# Designing a nanobody against an Algoriella SEC-C motif protein

The target is a SEC-C motif-containing protein from Algoriella, possibly a single domain of it: MNCPCCSGKPYENCCEPFHLAKENPENPEQLMRSRYTAFAKVLTDYLVETTHFSTQKLHDAKDIENWAKSNKWLKLEIVFAKDDKVRFRAFYQDQKGDIYEHDELSTFKKENGKWFYLDGEFY

The starting binder is a 125-residue nanobody: QVQLQESGGGLVQPGGSLRLSCAASGFTDSIYSMGWFRQAPGKEREFVAASHLPLGKTNYADSVKGRFTISTDNAKNTVYLQMNSLNSGDTAVYYCAASDSNSMAVRRLNVYDYWGQGTQVTVSS

Numbering runs sequentially along each chain, with no antibody scheme. The target site includes helical residues Ile64 and Trp67, strand residues Tyr92, Tyr100, Tyr117, Glu121 and Phe122, and loop residues His59 and Tyr123. The nanobody meets it mainly through CDR2 and CDR3.

All structures and binding effects here come from computation, not experiment. Each variant is built on the incumbent, the best design so far, and compared with it. Substitutions always refer to the nanobody.

1. What does Asn59Arg do in CDR2? Asn59 rests on the target's Phe122 and hydrogen bonds to its backbone. Prediction: the substitution is deleterious. The variant has no reliable pose, but a long arginine may be ill-suited to a short-range backbone bond.

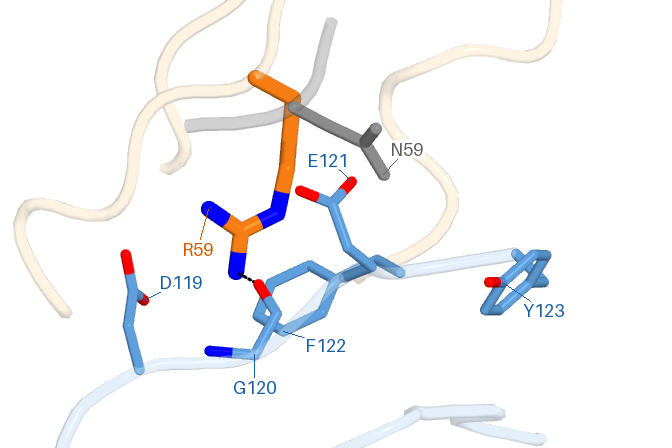
Asn59Arg near target residues Asp119 to Tyr123, with the old side chain gray, the new one orange and the target's residues blue. Here and below, any dashes link polar atoms that lie close in one sampled model; the discussion ignores those that don't recur across predictions.

2. How does Asn102Phe fare in CDR3? Asn102 hydrogen bonds to the target's Trp67 and Asn71, lies against Tyr100, and bonds through its backbone to Tyr92. Prediction: it is expected to hurt badly. The binder's placement becomes uncertain. A phenyl ring cannot make the amide's hydrogen bonds and may be too bulky here.

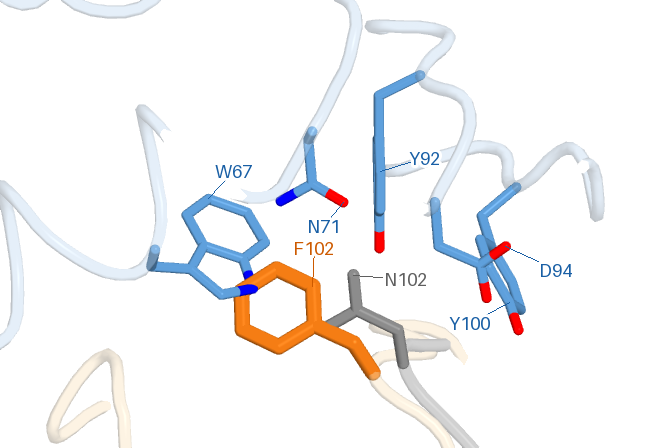
Asn102Phe laid onto the earlier design's pose, with target Trp67, Asn71, Tyr92 and Tyr100.

3. What about Pro54Asn with Asn102Ser? Pro54 in CDR2 sits against the target's Trp67, which Asn102 also reaches. Prediction: the variant is inferior by the score. No dependable pose emerges. Either losing proline's nonpolar ring or shortening residue 102 could be responsible.

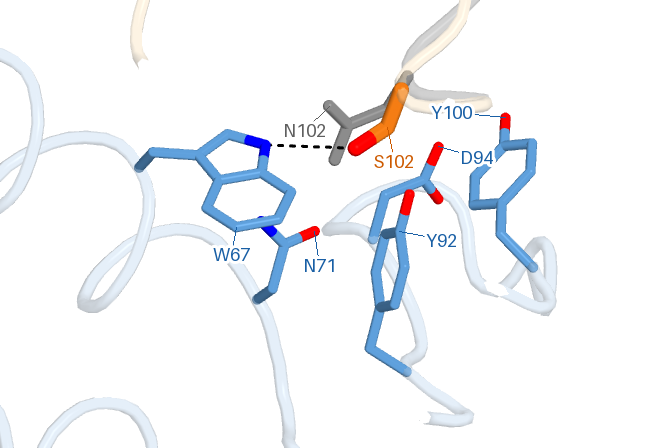
Asn102Ser with target Trp67, Asn71, Tyr92 and Tyr100.

4. How do Thr58Leu and Ser103Val affect the complex? Thr58 in CDR2 only grazes the target's Gly120, while Ser103 in CDR3 leans on its Tyr100. Prediction: the pair is deleterious. Both substitutions remove a hydroxyl, but the modelled complex is too uncertain to show whether that matters.

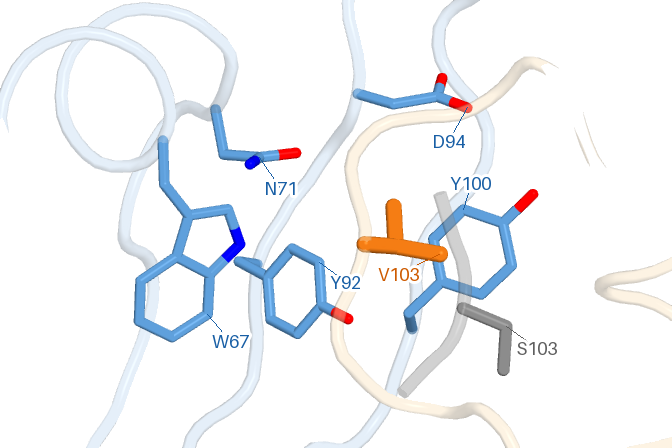
Ser103Val with target Tyr100 and nearby Trp67, Tyr92 and Asp94.

5. What follows from His52Phe? His52 in CDR2 lies against the target's Trp67. Prediction: the substitution is strongly beneficial, and this variant becomes the incumbent. Phe52 keeps that contact, and the binder's Val106 now meets the target's Phe122. A nonpolar phenyl ring probably suits the tryptophan better than a polar imidazole, which is costlier to pull out of water.

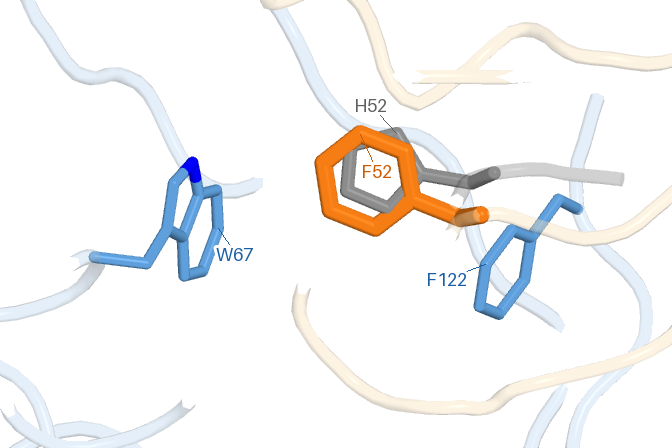
His52Phe with target Trp67 and Phe122.

6. What is the effect of Pro54Leu? Pro54 is another of the residues gathered around the target's Trp67. Prediction: the variant is far inferior by the score. Leu54 still touches Trp67, so the contacts do not explain the drop. Proline's rigid backbone may help hold CDR2 in shape.

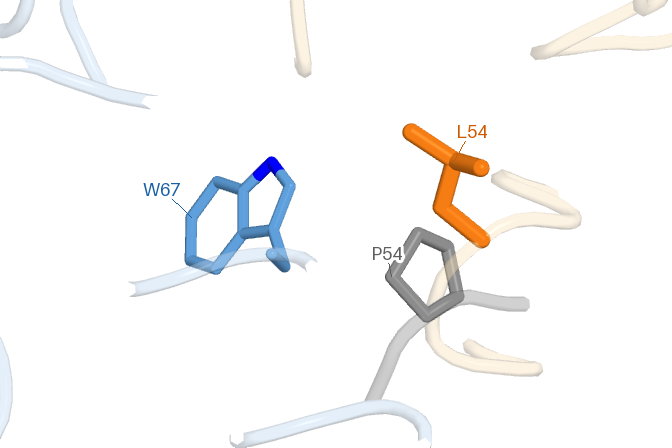
Pro54Leu beside target Trp67.

7. How does Leu53Ala combine with Asn102Asp? Leu53 in CDR2 has no lasting target contact, whereas Asn102 bonds to the target's Trp67, Asn71 and Tyr92. Prediction: the combination is expected to hurt. Asp102 retains those bonds and also packs against Trp67, while Ala53 stays clear of the target. The cost might be a negative charge near the target's Asp94, or weaker support within CDR2.

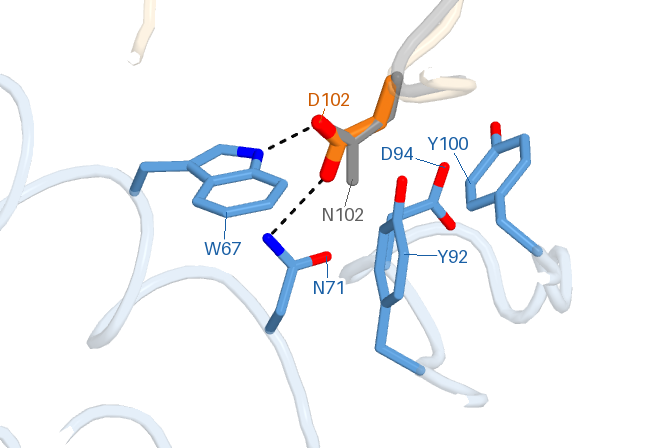
Asn102Asp with target Trp67, Asn71, Tyr92, Asp94 and Tyr100.

8. What happens with Tyr32Phe and Asn59Arg? Tyr32 in CDR1 just brushes the target's Trp67, and Asn59 bonds to the backbone of its Phe122. Prediction: the pair is deleterious. Phe32 remains peripheral. Arg59 forms a salt bridge with the target's Asp119 and bonds to the Gly120 backbone, but the Phe122 backbone bond goes, as does the binder's Val106 contact. The salt bridge may not repay those losses.

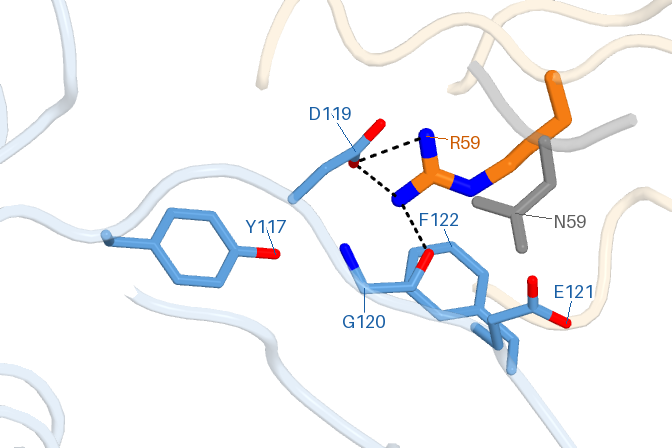
Asn59Arg with target Tyr117, Asp119, Gly120 and Phe122.

9. Where do Phe52Tyr and Lys57Ile lead? Phe52 packs against the target's Trp67. Lys57 in CDR2 forms a salt bridge with the target's Glu104, bonds to Tyr117 and touches Phe122. Prediction: this variant is inferior by the score. Tyr52 adds a hydrogen bond to Trp67, but the binder's Pro54 and Asn102 lose their packing and bond to that residue, respectively. Ile57 keeps only Phe122. The hydroxyl may disturb the fit around the tryptophan, or isoleucine may cover too little surface.

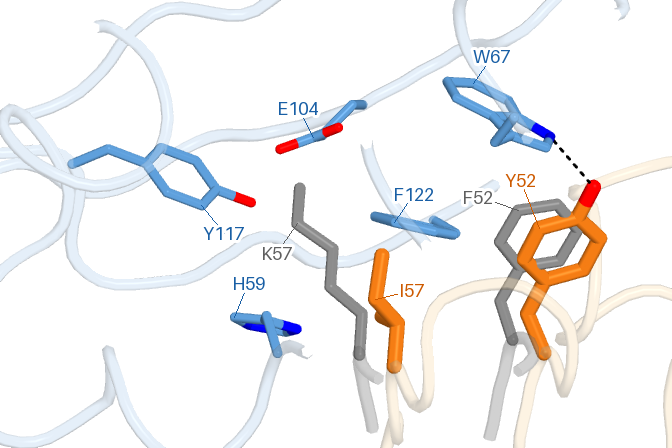
Lys57Ile and Phe52Tyr with target His59, Trp67, Glu104, Tyr117 and Phe122.

10. What do Lys57Arg and Ala105Ser bring? Lys57 engages the target's Glu104, Tyr117 and Phe122, while Ala105 in CDR3 hardly reaches its Tyr123. Prediction: the pair is beneficial, and both substitutions enter the incumbent. Arg57 preserves lysine's contacts and also lies against the target's His59. Ser105 hydrogen bonds to the Tyr123 backbone. Either the broad guanidinium group or the new hydroxyl could account for the gain.

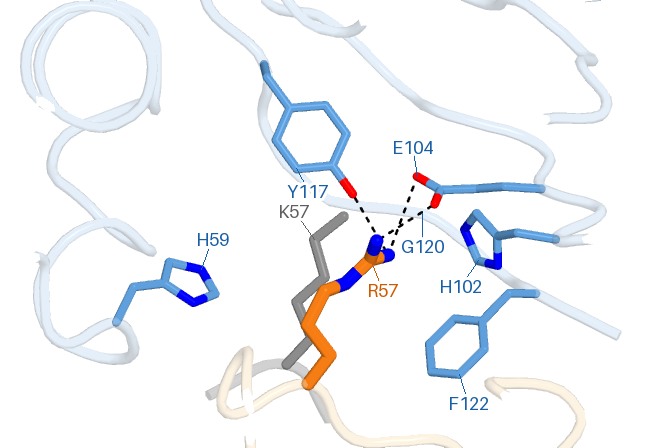
Lys57Arg with target His59, Glu104, Tyr117 and Phe122.

11. How do Asn59Asp and Asn102Ile perform? These asparagines hydrogen bond to the target's Phe122 backbone and to its Trp67 and Asn71, respectively. Prediction: together they are expected to hurt severely. The binder finds no trustworthy pose. Aspartate cannot donate a hydrogen bond and would sit near the target's acidic Glu121, while isoleucine has no polar group, so either could contribute.

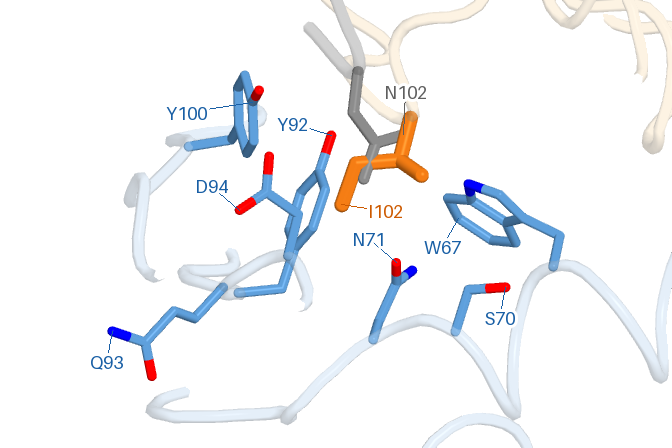
Asn102Ile with target Trp67, Asn71, Tyr92 and Tyr100.

12. What comes of Pro54Ile with Gly56Gln? Pro54 contacts the target's Trp67, and Gly56 in CDR2 skims its Leu58. Prediction: the variant is inferior by the score. Ile54 still meets Trp67 and Gln56 makes only glancing contacts, but the binder's Leu55 loses its backbone bond to the target's His59. Proline and glycine both have unusual backbone preferences, so replacing them may reshape the loop.

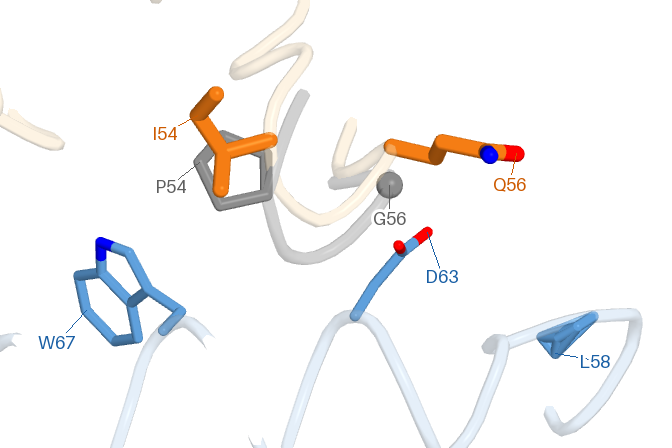
Pro54Ile and Gly56Gln with target Leu58, Asp63 and Trp67.

13. What about Tyr32Asp and Phe52Ile? Tyr32 lies at the fringe of the target's Trp67, and Phe52 directly against it. Prediction: the pair is strongly deleterious. Asp32 makes no persistent contact, and Ile52 meets the target's Phe122 instead of Trp67. The binder's Pro54 also leaves Trp67, and its Leu55 parts from His59 and Ile64. Despite new contacts along the target's Asp119 to Glu121, CDR2 seems to lose its seat, plausibly for want of a flat ring at 52.

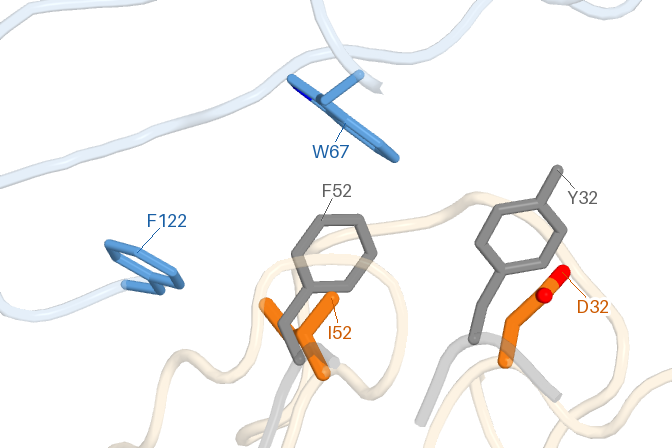
Phe52Ile and Tyr32Asp with target Trp67 and Phe122.

14. How does Pro54Leu fare alongside Asn59Trp? The original residues touch the target's Trp67 and Phe122, respectively. Prediction: a large loss is expected. No convincing pose results. Pro54Leu was already strongly unfavorable alone, so the tryptophan's share is unknown.

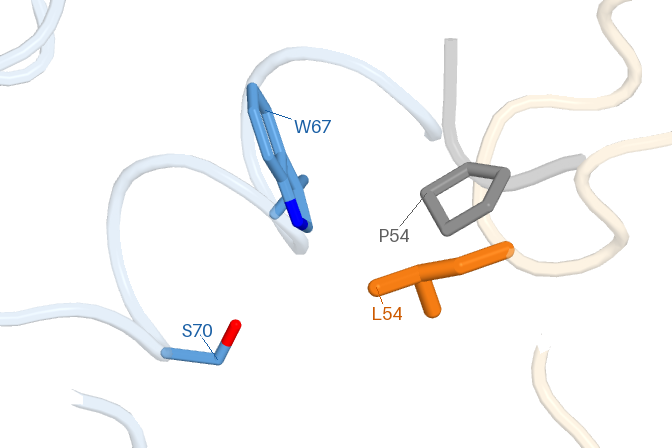
Pro54Leu with target Trp67 and Ser70.

15. What does Thr58Val do? In the incumbent, Thr58 has only a faint contact with the target's Phe122. Prediction: the substitution is deleterious. Val58 makes no stable contact and the binder's Val106 leaves Phe122, although Arg57 and Asn59 gain contacts. These shifts give no clear explanation. Since valine matches threonine in shape, the hydroxyl may matter within the nanobody or for solvation.

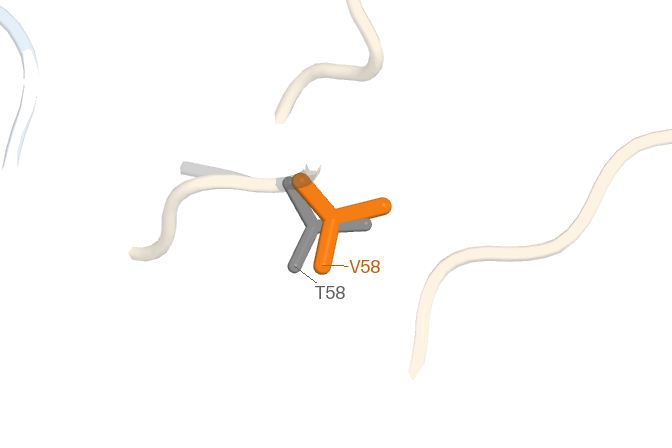
Close-up of Thr58Val, with no target residue near enough to draw.

16. What is the effect of Tyr32Lys with Arg57Phe? Tyr32 grazes the target's Trp67. Arg57 pairs with the target's Glu104, bonds to Tyr117 and packs against His59 and Phe122. Prediction: the variant is superior by the score and becomes the incumbent. Lys32 has no sustained target contact, while Phe57 gives up the polar bonds and nestles against His59, Tyr117 and Phe122. The binder's Asn59 gains Gly120 and Glu121, its Asn102 trades bonds to Trp67 and Asn71 for packing on Trp67, and its Val106 leaves Phe122. Aromatic packing plausibly outweighs the lost salt bridge, though neither substitution was tested alone.

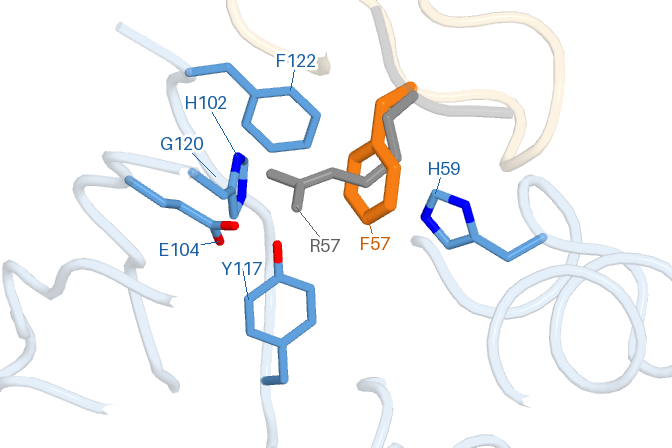
Arg57Phe with target His59, Glu104, Tyr117 and Phe122.

The best design overall is variant 16, which differs from the start by Tyr32Lys, His52Phe, Lys57Phe and Ala105Ser. It is predicted to be far superior to the starting nanobody, with a confidently modelled interface.

Its sequence is: QVQLQESGGGLVQPGGSLRLSCAASGFTDSIKSMGWFRQAPGKEREFVAASFLPLGFTNYADSVKGRFTISTDNAKNTVYLQMNSLNSGDTAVYYCAASDSNSMSVRRLNVYDYWGQGTQVTVSS

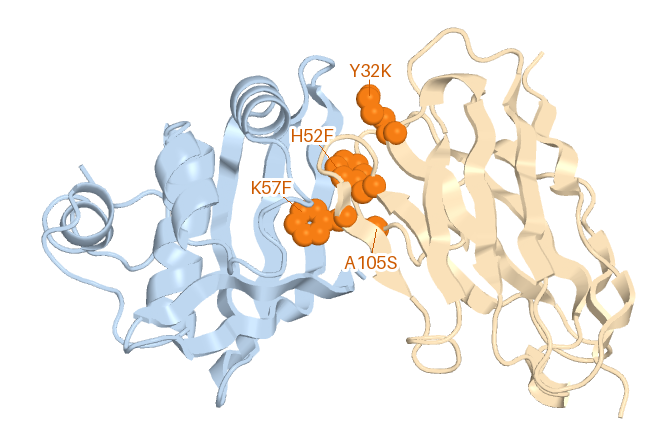
The whole final complex, with the target pale blue, the binder pale orange and side chains that differ from the start as orange spheres.

What does this target want from a binder? The predictions favor nonpolar cover for its Trp67, supplied by the binder's Phe52, Pro54, Leu55 and Met104. Phenylalanine at 52 has the clearest support, as the only gain from a lone substitution. At 57 they favor a broad, flat side chain against the target's His59, Tyr117 and Phe122, and the salt bridge to Glu104 appears dispensable.

Around this core, the predictions favor compact polar side chains. The binder's Asn59 bonds to the target's Gly120 and Phe122 backbone, and Ser105 to the Tyr123 backbone. Asn102 fits among the target's Trp67, Tyr92, Asp94 and Tyr100, bonding to Asp94 in the final model. The binder's Lys65 and Arg107 answer the charge of the target's Glu121, though neither was varied.

The predictions argue against replacing the binder's Pro54, Thr58, Asn59 or Asn102, since every variant that does so loses ground, albeit often with a second substitution present. Be especially wary of bulky nonpolar residues at 102, leucine at 54 and losing the ring at 52.